# Fitting a minibinder to a YlxR domain protein

The binder covers a surface of loops and short strands, rich in arginine and lysine, on a YlxR domain-containing protein from Eubacteriales.

Target sequence: MKSNPRTPERRCIGCMESFPQKSLLRIALFDSKLQVDTTGKAKGRGVYVCKNHKCIDIAEKKRGLCRSFKQNFRGEDLDNIFQEVRQLIDKEKQD

Starting minibinder, 82 residues: EEFFLENMGIGSVYDFISDFYESLSEKEKKKYDERKFFGNQKALEKFLKEQKESFFEFLEKEFGEEFKEKAEKILKENGIKI

Computed backbone of the complex, before any changes:
């Protein structure tokens, strides 16, 4: 039965498979600026990636942010956002 | 509020607006430049005002009547005027 359509899944820009939103990390784009969003309060359109290095590596290699947001970003901005994502995942493993 | 959005699995107020935009026909999508649309608060508000009836109909269909009833409050709390 399709009685509970209120829990949408989101697609990981790395593996391109769909998962519950809470299991993914959100990256937001607003005013041409990328931001890792751990609270859901970041303004702008969001894309999601699995919280593992494999999916993050794939998303970076295949330019997943550029494809999903349909625009180009500076290499420095992309490098910075993926470094932040990796640091967050590494921090969660130690906790 | 943010806790309500999280419990619904939405994640962010902007995500259900993005879901609505993606639900539009390709002809309707072409009327709005999504690159400017999500980076410009006034353009976002204009879009929602112009599509208000369809937007709330979409919300009820996809997320239920309870969410539709709360959506105006959620938008206002996030500074989005429609």
């Amino acid at each position: 039965m399709k009685s509970n359509p209120r829990t949408p899944e989101r697609r990981c820009i790395g593996c391109m498979e769909s998962f519950p939103q809470k299991s993914l990390l959100r990256i937001a784009l607003f005013d041409s600026k990328l931001q890792v969003d751990t609270t859901g309060k970041a303004k702008g359109r969001g894309v999601y990636v699995c919280k593992n290095h494999k999916c993050i590596d794939i998303a970076e290699k295949k330019r997943g942010l550029c494809r999903s947001f349909k625009q180009n970003f500076r290499g420095e901005d992309l490098d910075n956002i993926f470094q932040e994502v990796r640091q967050l995942i590494d921090k969660e493993k130690q906790d | 509020e943010e806790f309500f959005l999280e419990n619904m699995g939405i994640g962010s107020v902007y995500d259900f607006i993005s879901d609505f935009y993606e639900s539009l026909s390709e002809k309707e999508k072409k009327k709005y430049d999504e690159r400017k649309f999500f980076g410009n608060q006034k353009a976002l508000e204009k879009f929602l005002k112009e599509q208000k009836e369809s937007f709330f109909e979409f919300l009820e269909k996809e997320f239920g009547e309870e969410f539709k009833e709360k959506a105006e409050k959620i938008l206002k709390e996030n500074g989005i005027k429609i």

All structures and outcomes here are computed predictions, with no experiment behind them. Each mutant is made from the incumbent, the best design so far, and compared with it. Every replacement is in the binder.

## D15Y, E22W and E34Q

Is this mutant predicted to bind more strongly than the starting design? No, far more weakly. Originally, Asp15 in helix 2 pairs with target Arg26 and hydrogen-bonds to target Tyr48, while binder Glu22 and Glu34 form salt bridges with target Arg45. The mutant cannot be placed reliably. Removing three acids facing a basic surface is the likely cause.

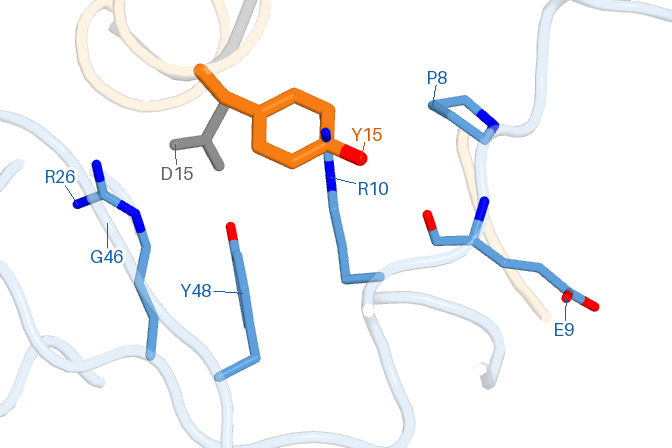
D15Y laid onto the earlier pose near target Arg10, Arg26 and Tyr48, with the old side chain gray, the new one orange and target residues blue. In every panel, a dashed line is a polar contact in that particular model; only those that persist from model to model count as bonds in the text.

## F67Y

True or false: F67Y boosts predicted affinity? True, and greatly, so this mutant becomes the incumbent. Phe67 in helix 5 has no stable contact, whereas tyrosine, with its added hydroxyl, hydrogen-bonds to the backbone of target Arg6. The binder also shifts: its Phe4 settles against target Pro8 and Gln21, while its Glu2 and Glu6 leave target Lys41 and Lys22. The new bond may anchor this arrangement.

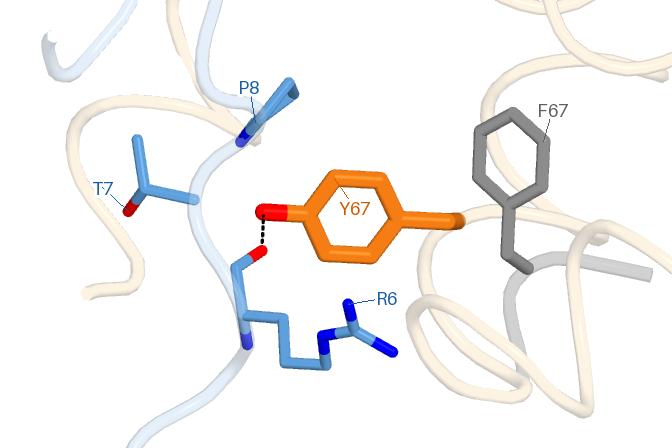
F67Y beside target Arg6, Thr7 and Pro8.

## E2N

Can you tell whether E2N compromises predicted binding? It does, severely. Glu2, in the binder's opening loop, has no lasting target contact in the incumbent, yet the asparagine mutant has no dependable pose. The contacts do not explain this.

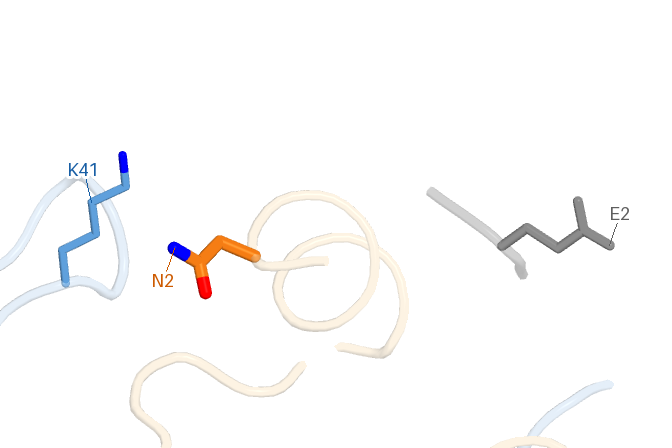
E2N laid onto the earlier pose near target Lys41.

## G11W, E34D and F63D

Could you say whether these replacements improve modelled affinity? No, it drops sharply, and the pose becomes uncertain. In the incumbent, the backbone of Gly11 in helix 2 hydrogen-bonds to target Arg26 and Gly40, a close approach that probably leaves no room for tryptophan. Shortening binder Glu34, which pairs with target Arg45, or putting a charge where binder Phe63 rests on target Pro8 could also hurt.

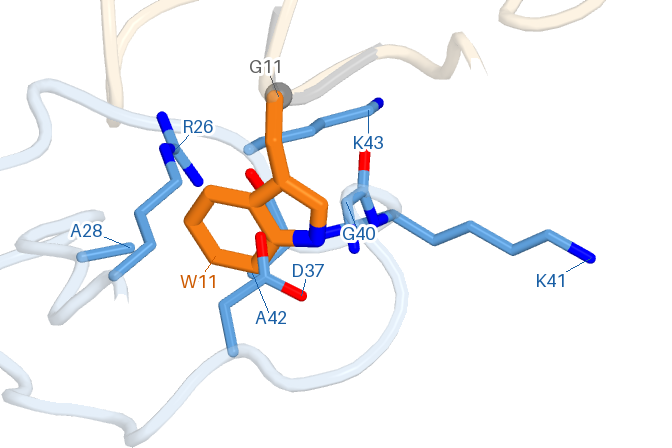
G11W laid onto the earlier pose near target Arg26 and Gly40.

## R35K

Is the R35K mutant a stronger predicted binder than the incumbent? No, about equivalent, and it is not kept. Binder loop residue Arg35 only grazes target Lys70. Lysine keeps the charge and hydrogen-bonds to that residue's backbone, to no evident benefit.

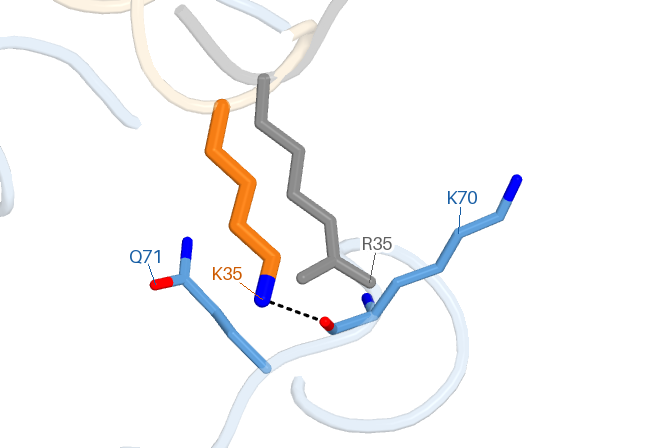
R35K beside target Lys70 and Gln71.

## E62N

True or false: E62N raises computed affinity? False; it stays about level, and the incumbent stands. Glu62 in helix 4 has no regular partner, while Asn62 bonds through its backbone to target Lys2. A bond so near the target's potentially mobile terminus may be worth little.

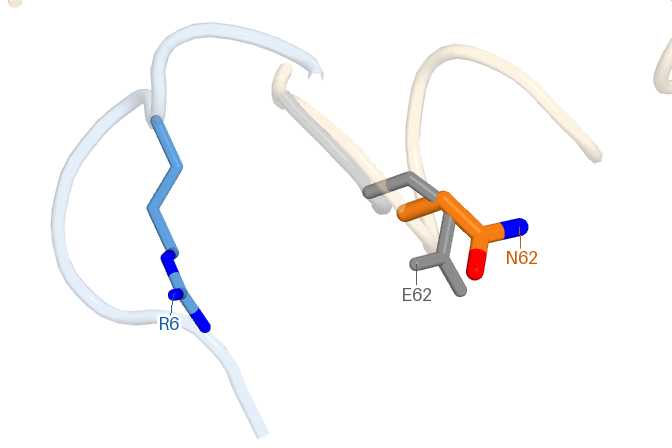
E62N near target Arg6.

## E22Y

Does E22Y compromise modelled binding? Yes, badly. Neither side chain at this helix 2 position holds a target contact, but the pose shifts: binder Phe4 leaves target Pro8 and Gln21, and binder Ile10 leaves target Lys43. The harm from trading an acid for a bulky ring therefore seems indirect.

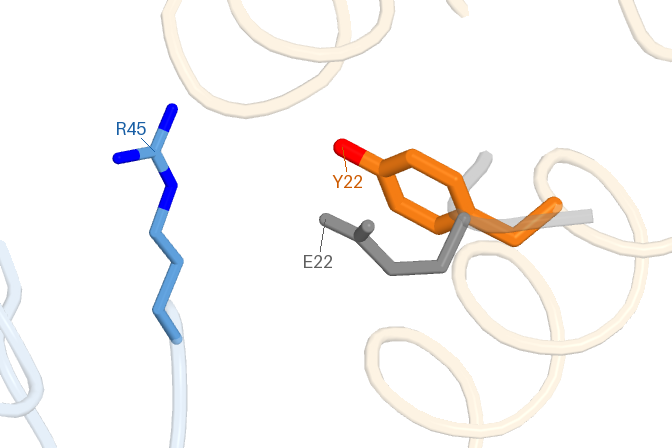
E22Y near target Arg45.

## E1S and S12A

Would you say this pair improves predicted affinity? Yes, it improves, making this the incumbent. Binder Glu1 merely brushes target Pro5 and Thr7, whereas Ser1 makes a backbone hydrogen bond to that threonine. In helix 2, Ala12 gives up serine's hydrogen bond to target Gln21, so that bond appears dispensable. Either replacement could account for the gain.

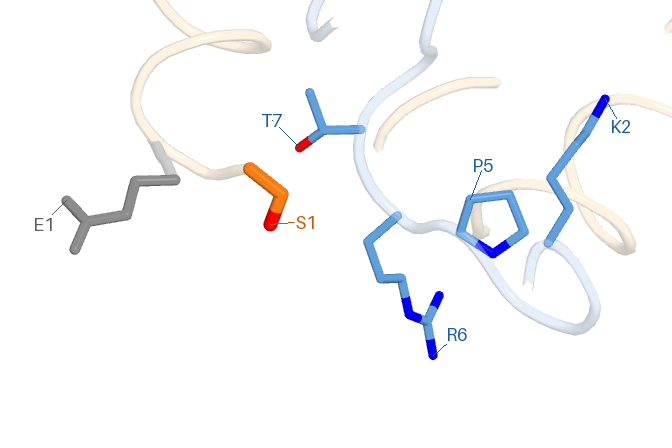
E1S near target Pro5, Arg6 and Thr7.

## G11E, Y14H and F16Q

Is this mutant expected to bind more strongly than the incumbent? No, much more weakly, and no trustworthy pose emerges. All three helix 2 residues engage the target in the incumbent: Gly11 bonds to target Arg26 and Gly40, Tyr14 lies against target Lys43 and Gly44, and Phe16 covers target Pro8. Crowding at the glycine site and lost aromatic packing are both plausible causes.

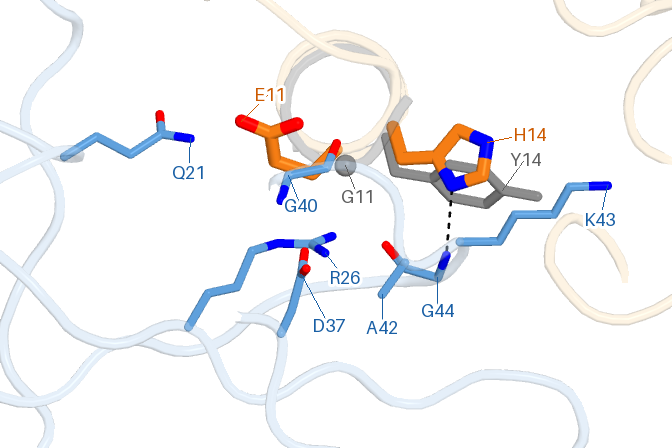
G11E and Y14H near target Arg26, Gly40, Lys43 and Gly44.

## Y14E and E62K

True or false: this pair boosts modelled affinity? False; it falls steeply. Binder Glu14 still lies against target Lys43 and Gly44, even adding a hydrogen bond to the glycine's backbone, while binder Lys62 loses faint contact with target Asn4 and Pro5. Bonds to target Lys70 and Asp31 also disappear. An extra hydrogen bond may be poor compensation for tyrosine's broad ring, though added positive charge at binder position 62 could share the blame.

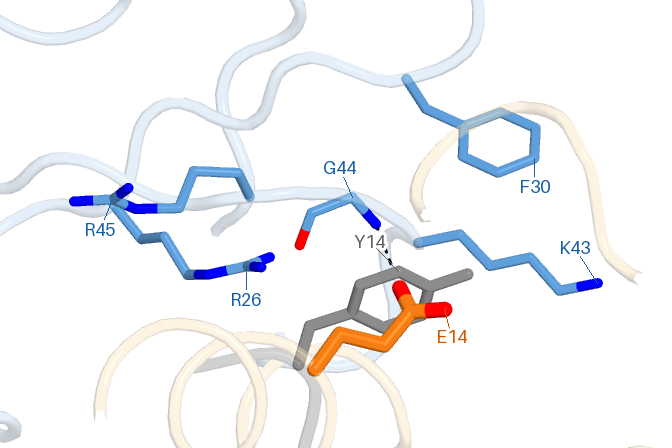
Y14E beside target Lys43, Gly44 and Arg45.

## S18G

Can you tell whether S18G compromises computed binding? No, it is intact but no better, so the incumbent remains. Serine and glycine at this helix 2 position both just skim target Arg45, suggesting that the hydroxyl contributes little.

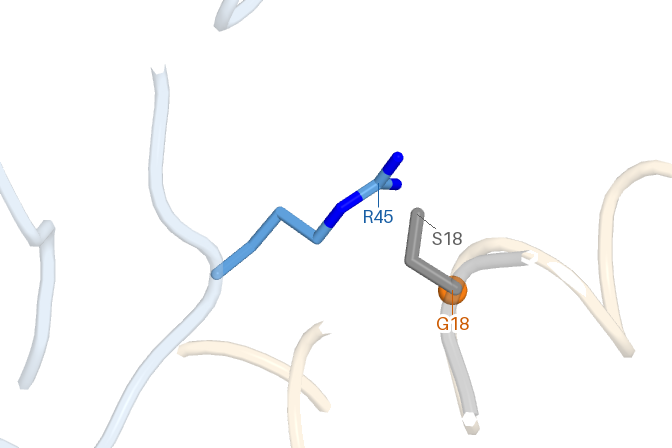
S18G near target Arg45.

## A12N and G39R

Could you say whether this pair improves expected affinity? No, it holds steady, and neither replacement is kept. Binder position 12 stays in light contact. In the binder's loop, Arg39 leans on target Asp31 while neighboring Phe38 takes over glycine's backbone bond to it. Other gains may offset lost bonds to target Lys70 and Lys43.

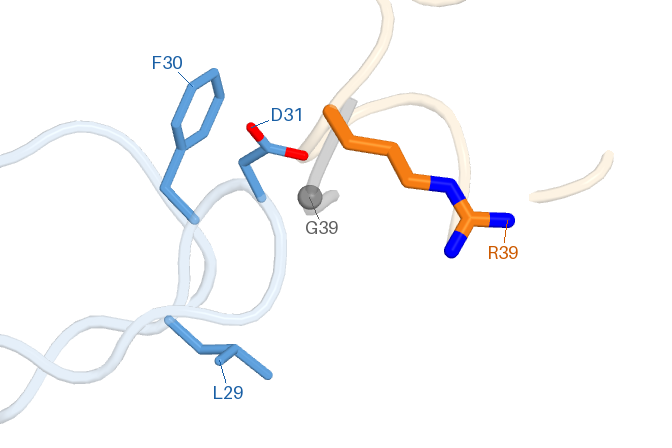
G39R beside target Leu29, Phe30 and Asp31.

## F38K and E62D

Is this mutant a stronger predicted binder than the incumbent? No, weaker. Binder Phe38 rests against target Arg45, a pairing that suits an aromatic ring. Lysine keeps contact but brings two positive charges together. That repulsion probably outweighs the new backbone hydrogen bond from binder Asp62 to target Arg6, although neither replacement is tested alone.

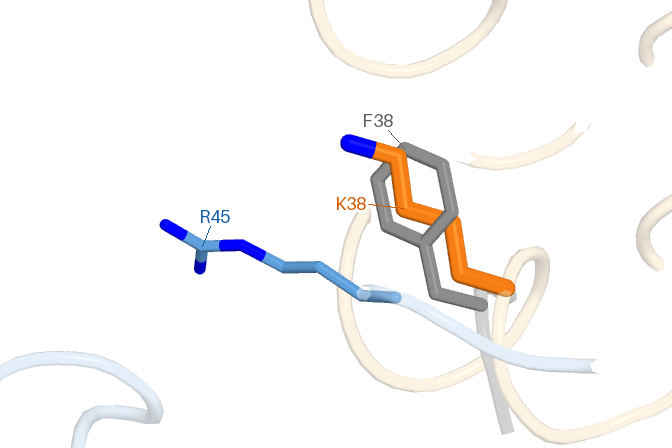
F38K beside target Arg45.

## E2N, F3Y and E62N

True or false: these replacements boost predicted affinity? True, it goes up, and this mutant becomes the incumbent. Binder Asn2 gains hydrogen bonds to target Pro5 and Thr7, and the backbones of binder Asn62 and Phe63 bond to target Arg6. Tyr3 in helix 1 gives up phenylalanine's contact with target Lys22. On an earlier incumbent, E2N alone is very harmful and E62N alone is neutral, so the surrounding sequence appears to matter.

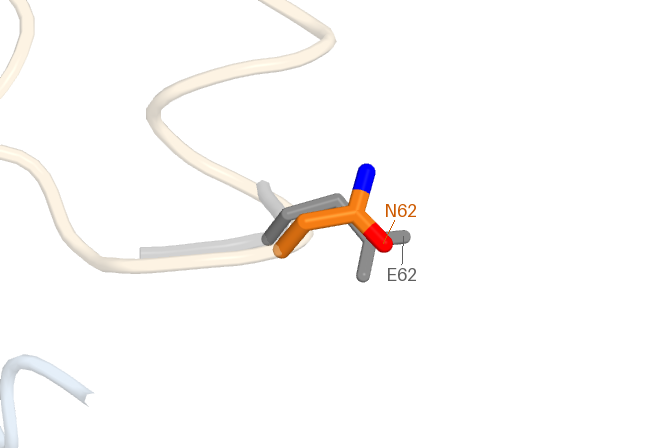
E62N, with no target residue close enough to be drawn.

## S18G, E22D and E65K

Do these replacements compromise modelled binding? No, it is about unchanged, and the incumbent stays. Binder Gly18 gains a backbone hydrogen bond to target Arg45 and binder Asp22 a salt bridge to it, while position 65 in helix 5 remains unengaged. However, binder Asn2 loses its bonds to target Pro5 and Thr7, so gains and losses may cancel.

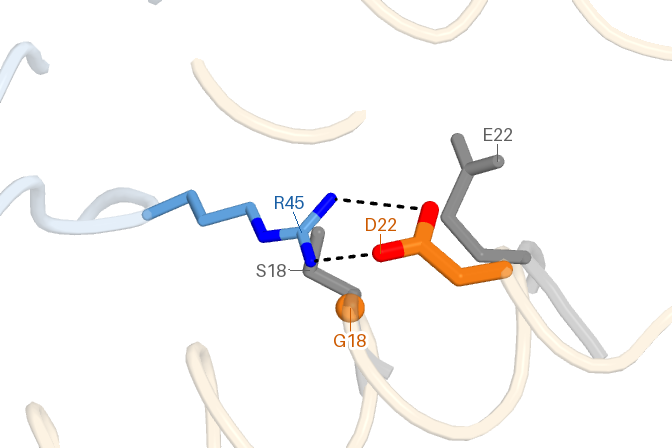
S18G and E22D beside target Arg45.

## S18G, R35K and Q41P

Would you say this combination improves computed affinity? No, it drops. Binder Gly18 and Lys35 make only glancing contacts, Pro41 loses glutamine's light touch on target Lys43, and binder Phe38 lets go of target Asp31 and Gly44. Since S18G and R35K are each neutral on earlier incumbents, suspicion falls on proline, which may distort helix 4 and the preceding loop.

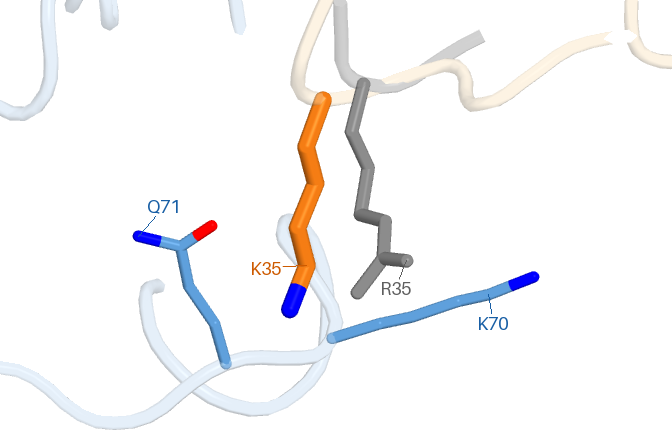
R35K near target Lys70 and Gln71.

## What this target wants from a binder

The best design overall carries E1S, E2N, F3Y, S12A, E62N and F67Y. It is predicted to bind far better than the start, with a confidently modelled interface.

Final sequence: SNYFLENMGIGAVYDFISDFYESLSEKEKKKYDERKFFGNQKALEKFLKEQKESFFEFLEKNFGEEYKEKAEKILKENGIKI

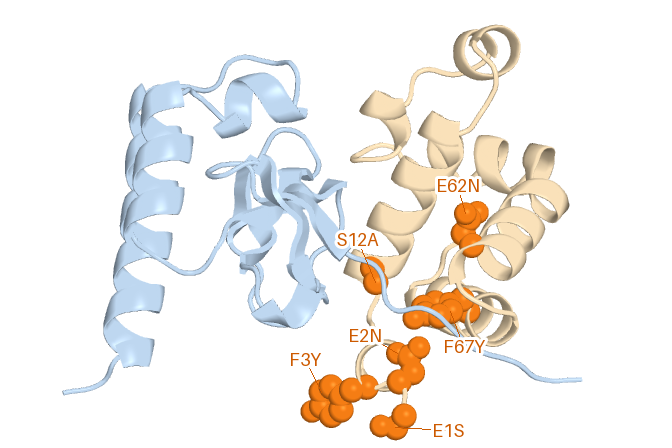
The final complex, with the target pale blue, the binder pale orange and side chains that differ from the start as orange spheres.

The predictions favor a binder that grips the target's Pro5 to Pro8 loop with rings and hydrogen bonds. Binder Tyr67, bonded to the backbone of target Arg6, is the only improvement traced to a single replacement. Binder Phe4, Phe16 and Phe63 gather around target Pro8, and binder Asn2 and Asn62 add polar contacts along that loop.

In helix 2, the favored pattern is tiny Gly11 against target Gly40, aromatic Tyr14 on target Lys43 and Gly44, and acidic Asp15 and Asp19 opposite target Arg26 and Arg10. Binder Phe38 supplies a ring for target Arg45. These preferences are inferred from contacts and combined replacements, so they are less certain individually.

The predictions argue against enlarging binder Gly11, stripping the interface of its acids or rings, placing a bulky aromatic at binder position 22, bringing lysine against target Arg45, and probably proline at binder position 41. They also favor judging the whole interface, since an added hydrogen bond often brings no gain.